# Fitting a helical minibinder to a Chloroflexota pyrophosphorylase

A protein surface that mixes hydrocarbon with charge sets a binder two tasks. Its nonpolar side chains must be covered closely enough to displace water, while any polar group buried along the way needs a partner to replace the water it loses. The site considered here, on a pyrophosphorylase from a Chloroflexota bacterium, posed both: its helices carried many leucines and isoleucines, interspersed with charged and hydrogen-bonding residues.

The target sequence, possibly a single domain of the enzyme, was: MAGRVLSTPEAVQSAQRLQTILAGSLTNDLRQLQQLGTELSNPNNWDGPIAAKFRGEWPNESKALQQAITNLEQLQKQAQTILQNIMKAGGA

The 85-residue starting binder was: SESSEERAERLKKEFNDVIKNNYDKISENLSDSTIDELAEVYSELADQDLSDVSEELADEYYDQLEKIKDKLIEIFNIVVSFASQ

Modelled complex:
């Protein structure tokens, strides 16, 4: 009594969509976020008490964003593994 | 112990709850279409019918799907922390 059941062609498409999202839009969004944080940490771009608080936190947030980008690279490999497993199950 | 169907529903619920509870903060920094497509694709992969594959392959499939969930949630948590600045 599973929920929605996918056929092998639909599962391949879903795995490929995952790979596309991970390599494309999600990677681009994370890189843009890291660039934004770098720009916001510059007092010439943004200053005041809230900006100063951000500058204090930015070294840790930047490190976490870099870890997120590293995790995303591992996610791309895992999406490839899932695609391969789906293809083995379907006899592709 | 947990059946494959129970595991799939748990993984979907855990992922969707993080997105639902944090959508406004995640969407401040990630594209809405990226968030929505991730949720859709994850649910489609979790709903994959594995009845015709070996138990070993099915276990590996769900192990990988769980690792994907954990890493995506970690990324979302970082994005939420950023948005809270």
């Amino acid at each position: 009594m599973a929920g929605r059941v996918l056929s092998t062609p639909e599962a391949v498409q879903s795995a490929q969509r995952l790979q596309t999202i991970l390599a494309g839009s999600l990677t681009n969004d994370l890189r843009q976020l890291q660039q934004l944080g770098t720009e916001l940490s510059n007092p010439n771009n943004w200053d005041g008490p809230i900006a100063a608080k951000f500058r204090g936190e930015w070294p840790n947030e930047s490190k976490a964003l870099q870890q997120a980008i590293t995790n995303l690279e591992q996610l791309q490999k895992q999406a490839q593994t899932i695609l391969q497993n789906i293809m083995k199950a379907g006899g592709a | 112990s947990e059946s494959s169907e129970e595991r799939a529903e748990r993984l979907k619920k855990e992922f969707n709850d993080v997105i639902k509870n944090n959508y406004d903060k995640i969407s401040e920094n990630l594209s809405d279409s990226t968030i929505d497509e991730l949720a859709e694709v994850y649910s489609e992969l979790a709903d994959q019918d594995l009845s015709d594959v070996s138990e070993e392959l099915a276990d590996e499939y769900y192990d990988q799907l769980e690792k994907i969930k954990d890493k995506l949630i970690e990324i979302f948590n970082i994005v939420v922390s950023f948005a809270s600045q």

The binder's second helix lay along target residues S14 to L26, and its third ran from target I86 to target F54 and W58. Each mutant was built on, and compared with, the best design up to that point, called the template. All structures, and all gains or losses in binding, were computed rather than measured.

## D47A

The D47A variant was predicted to bind about as strongly as the starting design. D47, in the loop after the binder's second helix, had no lasting contact with the target, and alanine only brushed target R4, V5 and L6. The carboxylate apparently contributed little, and the template stayed as it was.

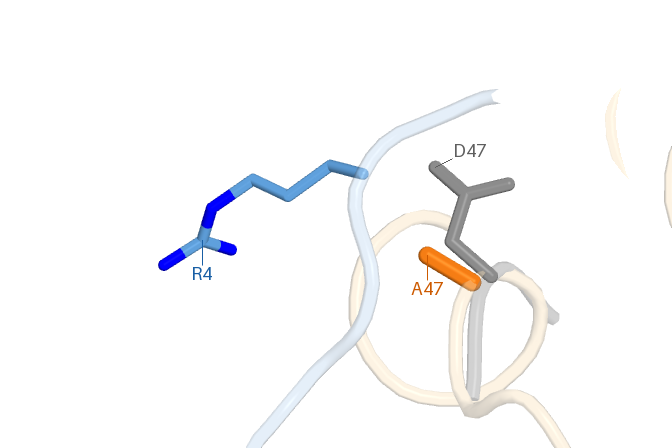
D47A near target R4, with the old side chain in gray, the new one in orange and the target in blue. In every panel, a dashed line is a polar contact in that particular model; some don't hold up in repeat predictions, and the text doesn't count them.

## K71Q

Introducing K71Q into the binder increased its predicted affinity for the target. Both lysine and glutamine rested against target L75 from the third helix, so the contacts did not explain the gain. A neutral amide may have been easier than a charge to accommodate beside leucine. This mutant became the template.

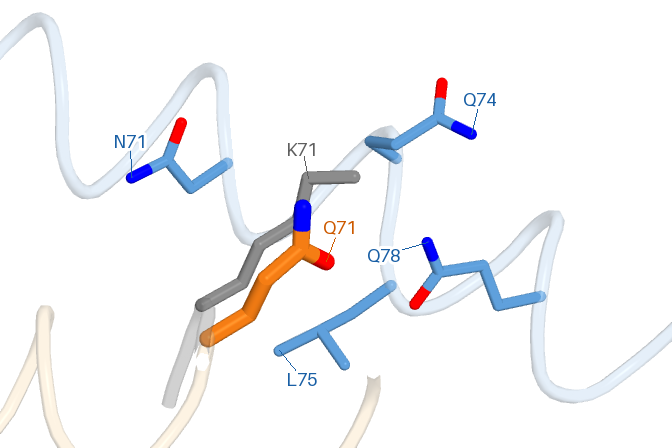
K71Q with target N71, Q74, L75 and Q78.

## E9K and N29L

With E9K and N29L, the binder's predicted engagement with the target was severely impaired. Position 9, in the first helix, made no sustained contact with either charge. Later in that helix, N29 had lain against target L33, whereas L29 met target I21 because the binder had docked differently. Neither mutation could be blamed alone, and neither was kept.

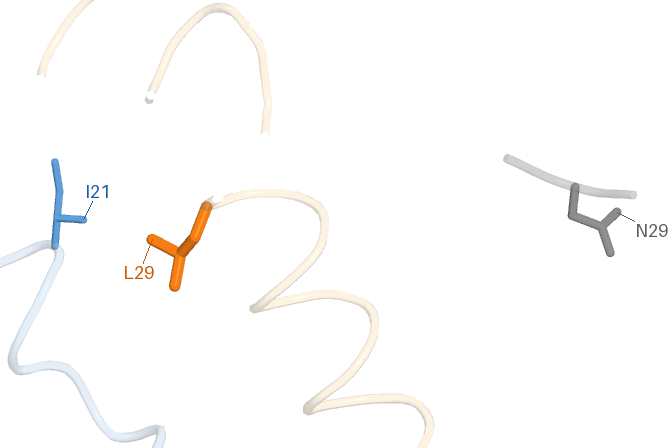
N29L near target I21, with the old binder superimposed on the new pose.

## S81K

The S81K form of the binder was predicted to grip the target about as tightly as the template. S81, in the third helix, had formed a hydrogen bond with target E61. Lysine might have offered a salt bridge instead, but it merely grazed the glutamate. Serine was retained.

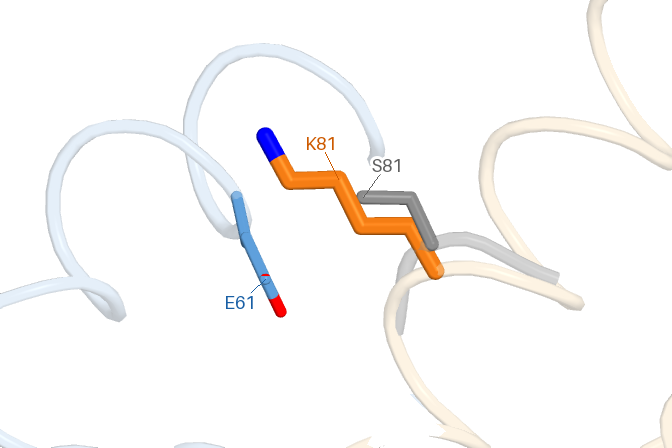
S81K beside target E61.

## N29Y and Q85T

The variant carrying N29Y and Q85T was expected to bind much more strongly. Y29 preserved the contact with target L33, and its ring plausibly covered the leucine better than asparagine had. At the binder's C terminus, glutamine's light contacts with target F54, E57 and E61 gave way to threonine's equally light ones with target W46, I50 and F54, a more nonpolar neighborhood.

Elsewhere, binder L30 gained target L30, binder L45 gained target A11, and binder Q48 formed a hydrogen bond with target T8. The third helix lost contacts with target L75, I86 and A89. The improvement could not be divided between the two mutations, and both entered the template.

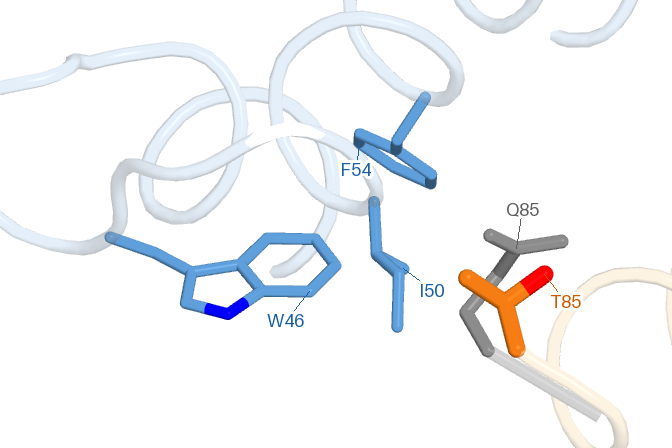
Q85T with target W46, I50 and F54, the old binder superimposed on the new pose.

## Y61I, Q64I and I68K

Introducing Y61I, Q64I and I68K sharply decreased predicted affinity, and no reliable complex could be modelled. All three positions faced the target from the third helix. Y61 had covered target I82 and L83, Q64 had touched target I82 and hydrogen-bonded to target Q78, and I68 had nestled among target L18, L72 and L75. Placing lysine among leucines was a plausible cause, although the mutations were not separated. All were discarded.

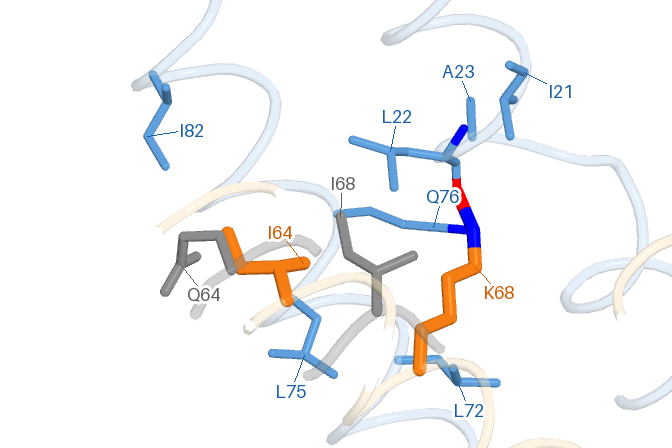
I68K and Q64I with target I21, L22, A23, L72, L75, Q76 and I82.

## S81K on the Y29/T85 template

When this template took on S81K, its modelled engagement with the target was greatly impaired. Serine now only brushed target E61, while lysine found no stable partner and the binder adopted a different pose. Losing so faint a contact hardly explained the result. The same mutation had earlier been neutral, so its effect evidently depended on the rest of the binder. S81 stayed.

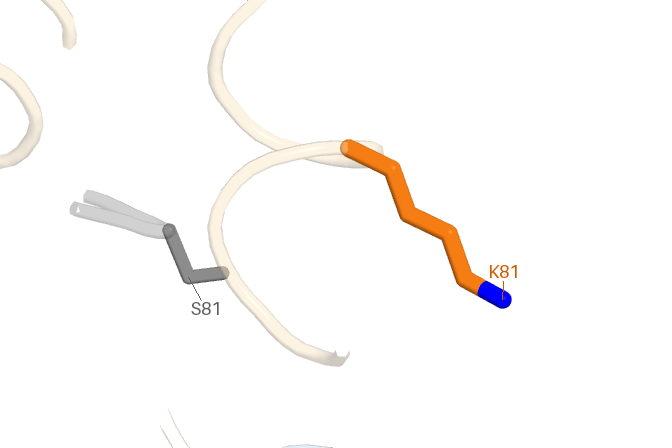
S81K, with the old binder superimposed on the new pose and no target residue close enough to be drawn.

## E37Q

The E37Q form was predicted to grip the target less tightly. Glutamate and glutamine both lay against target I21 from the second helix, although distant binder F82 lost its contact with target L40. Because the two side chains are nearly the same size, the loss may have reflected a weaker attraction to nearby target R17. The template kept glutamate.

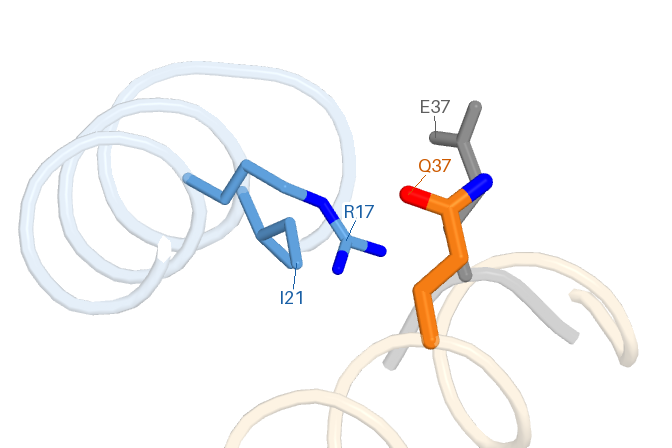
E37Q with target R17 and I21.

## E37D and A58V

The E37D/A58V variant was predicted to bind far less strongly. The binder settled into another pose, in which the shorter D37 formed a salt bridge with target R17 in place of the contact with target I21. A58, in the third helix, had made no regular contact, and valine there just reached target L18. A new ion pair was thus no guarantee of a better complex, and both mutations were dropped.

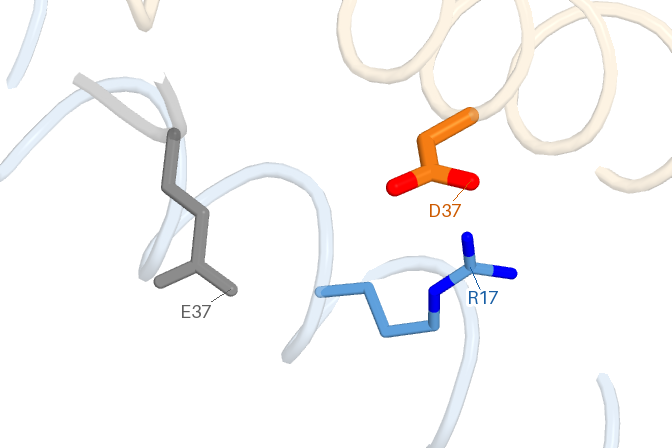
E37D beside target R17, with the old binder superimposed on the new pose.

## E60F and K67L

Introducing E60F and K67L into the third helix greatly decreased predicted affinity. Phenylalanine touched target I82, as glutamate already had, while leucine failed to keep lysine's contact with target L75. Binder Y61 and Q71 regained target I86 and L75, respectively, but binder L30 exchanged target L30 for D29, and binder S31 and T34 lost hydrogen bonds to that aspartate. The added hydrophobic surface apparently found little to cover, and the template was unchanged.

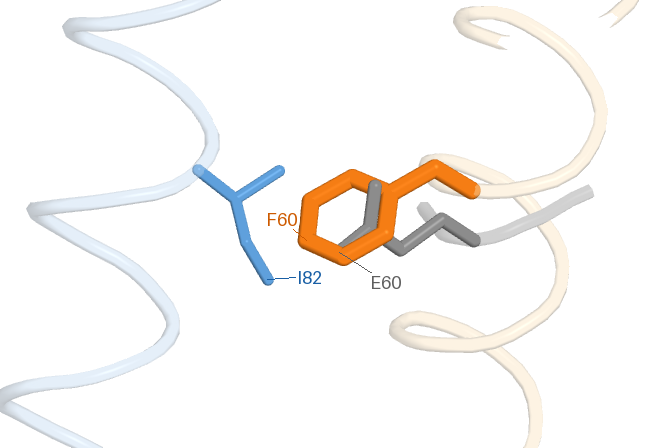
E60F against target I82.

## L30I, Q48V and Q64V

With L30I, Q48V and Q64V, the binder's predicted engagement was enhanced. I30, in the loop before the second helix, kept leucine's contacts with target L26 and L30. V48, in the loop after that helix, stayed against target A11 but gave up the hydrogen bond to target T8. V64 exchanged a hydrogen bond to target Q78 and a contact with target I82 for a seat among target L75, Q78 and A79.

Binder S31 and T34 again lost hydrogen bonds to target D29, and binder L45 left target A11. Those bonds were evidently dispensable here, perhaps because compact nonpolar side chains compensated. The three mutations were carried forward together.

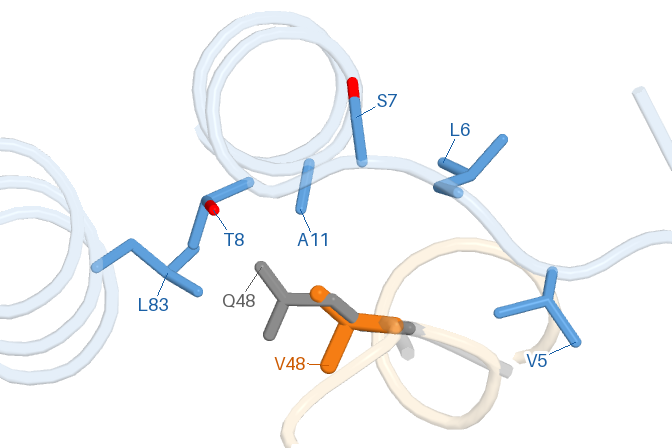
Q48V with target V5, L6, S7, T8, A11 and L83.

## V41T

The V41T form was expected to grip the target about as tightly. Valine, midway along the second helix, had touched target R17 and L18, whereas threonine touched target S14 and L18. Their similar branched shapes probably allowed the exchange. With no clear gain, valine remained.

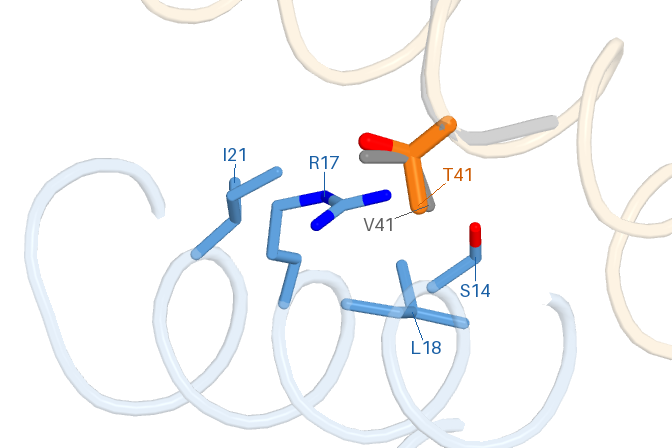
V41T with target S14, R17, L18 and I21.

## V41Q, L57M and I75E

The variant with V41Q, L57M and I75E was computed to bind far less strongly. The longer Q41 only skimmed target L6 and L18, and M57 moved from target I82 and I86 to target N85 and I86. In the third helix, I75 had fitted among target L30, L65 and A68, but glutamate made only glancing contact with target L26 and L65.

The pose shifted, bringing the first helix against target E39, L40 and W46 and stripping binder Y29 and I30 of their leucine partners. A carboxylate in a hydrocarbon pocket was a likely contributor, though it was not tested alone. None of these mutations was kept.

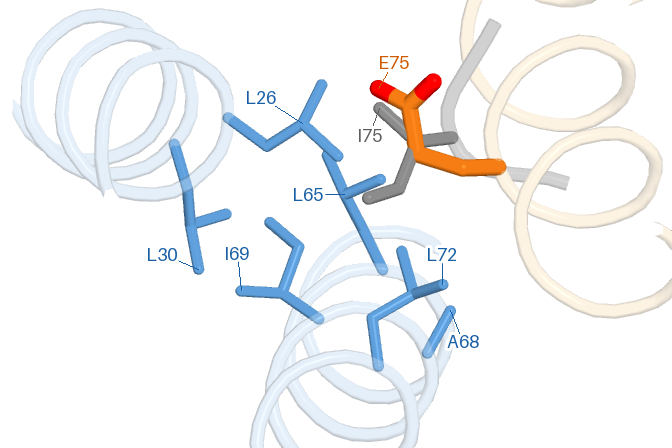
I75E with target L26, L30, L65, A68, I69 and L72.

## S31H, E40Q and I68E

Introducing S31H, E40Q and I68E sharply decreased predicted affinity and shifted the pose. H31 lost the loop's backbone hydrogen bond to target D29, and Q40 could not sustain the second helix's salt bridge with target R17. E68 abandoned target L18, L72 and L75 for target A68 and a hydrogen bond to target N71. Binder I30, T34 and E60 also lost contacts.

Both charged replacements of I68 had now appeared in much poorer mutants, which suggested a need for hydrocarbon there, although each came with other mutations. The template stood.

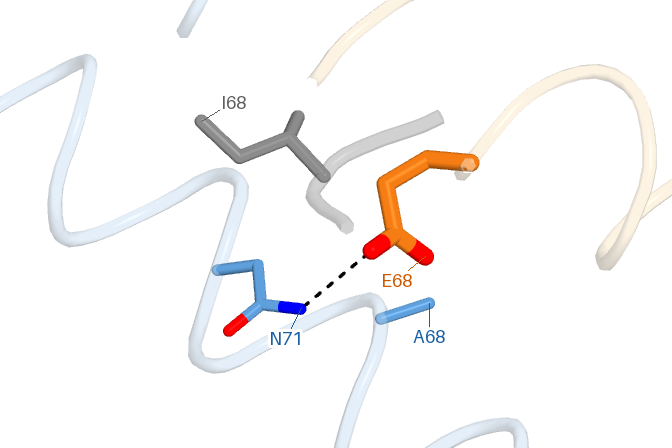
I68E with target A68 and N71, the old binder superimposed on the new pose.

## L72E

When the binder took on L72E, its predicted engagement was roughly preserved. This third-helix position touched target L72 with either side chain, while binder V64 gained target I82 and binder I75 gained target I69. Possibly glutamate's methylene groups supplied the contact while its charge stayed in water. Leucine was retained.

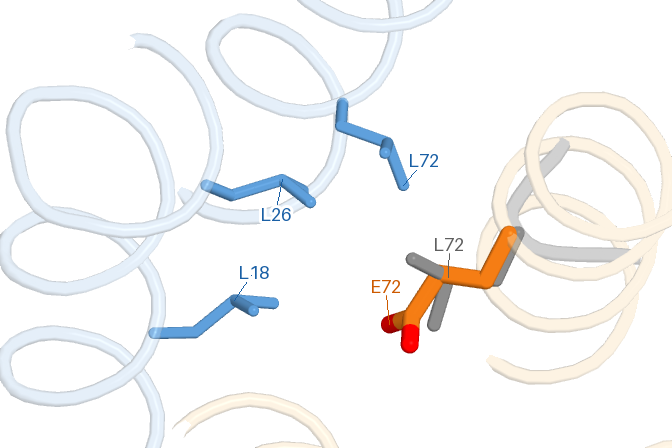
Binder L72E with target L18, L26 and L72.

## I30M

The I30M form was predicted to grip the target about as tightly. Methionine kept target L26 but lost target L30, while neighboring binder S31 recovered a hydrogen bond to target D29. These changes may have offset one another, and isoleucine stayed.

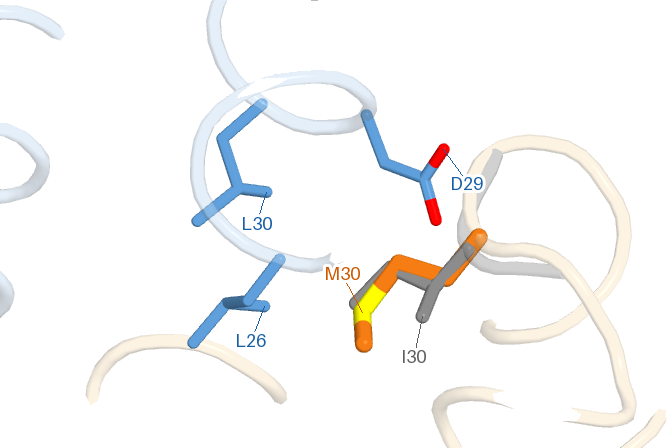
I30M with target L26, D29 and L30.

## V48I, E60P and F82W

The V48I/E60P/F82W variant was predicted to bind less strongly. I48 touched target A11 as valine had, and W82 occupied phenylalanine's pocket of target L33, L36, G37, L40, F54 and W58, so neither larger residue found a new partner. P60 had little hold on target I82, and proline, lacking an amide hydrogen, may have disturbed the third helix. Binder S31 regained its hydrogen bond to target D29, but binder L57 lost target I86 and binder T85 lost target W46. The mutant was set aside.

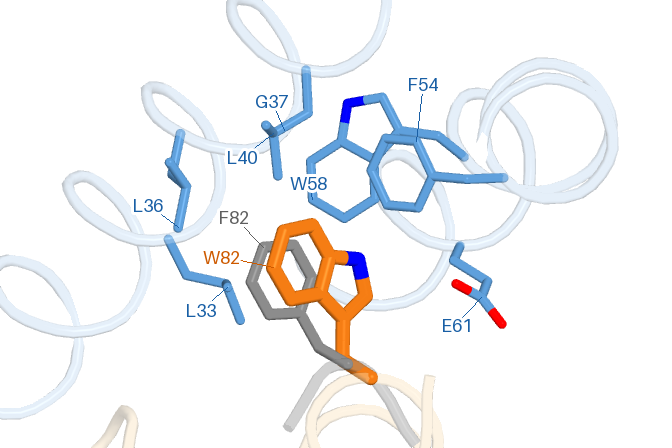
F82W with target L33, L36, G37, L40, F54, W58 and E61.

## V64L and E74W

Introducing V64L and E74W into the third helix decreased predicted affinity. L64 kept target Q78 and A79 but traded target L75 for I82. W74 lay against target A64, which glutamate had only brushed along with target A68, and binder T85 lost target W46. The extra bulk may have altered how the helix sat, but the contacts did not single out either mutation. Neither was adopted.

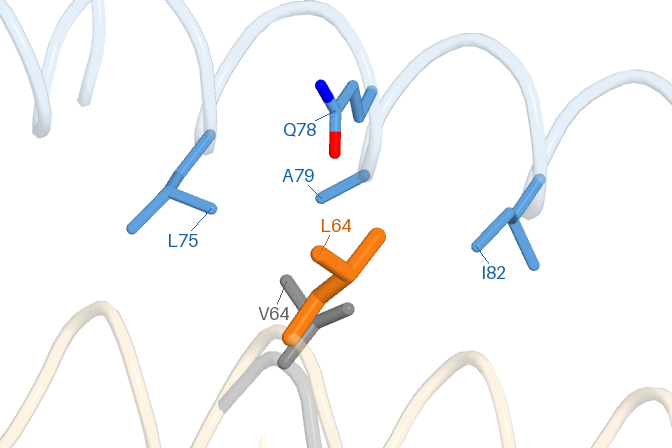
V64L with target L75, Q78, A79 and I82.

## The resulting binder

The best design combined N29Y, L30I, Q48V, Q64V, K71Q and Q85T. It was predicted to bind far more strongly than the starting binder, through a confidently modelled interface.

Its sequence was: SESSEERAERLKKEFNDVIKNNYDKISEYISDSTIDELAEVYSELADVDLSDVSEELADEYYDVLEKIKDQLIEIFNIVVSFAST

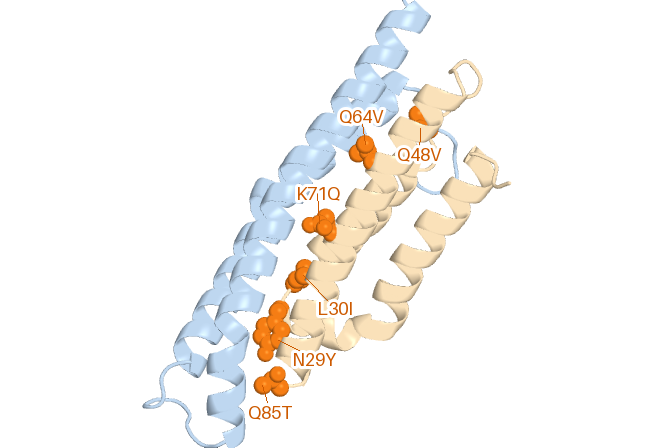
The whole final complex, with the target in pale blue, the binder in pale orange and side chains that differ from the start as orange spheres.

## What the target asked of a binder

The predictions favored a nonpolar face on the binder's third helix: Y61 over target I82 and L83, a compact V64 beside target A79, I68 among target L18, L72 and L75, I75 against target L30 and L65, and F82 in the pocket lined by target F54 and W58. Neutral Q71, which finally hydrogen-bonded to target N71, was preferred to lysine and was the only gain traced to a single mutation. Y29 over target L33, an aliphatic residue at 30, V48 against target A11 and T85 against target W46 extended the covered surface.

Along the second helix, the favored design had glutamate at 37, a small branched residue at 41, and E40 and E44 paired with target R17. Backbone hydrogen bonds tied the binder's loops to target D29 and L6.

The predictions argued against neutralizing E37 and, in the later background, against lysine at 81. Less certainly, since these mutations came in groups, they disfavored charges at 68 and 75, proline at 60, and large hydrophobic residues added at 60 or 74. Binder positions 47 and 72 were more forgiving.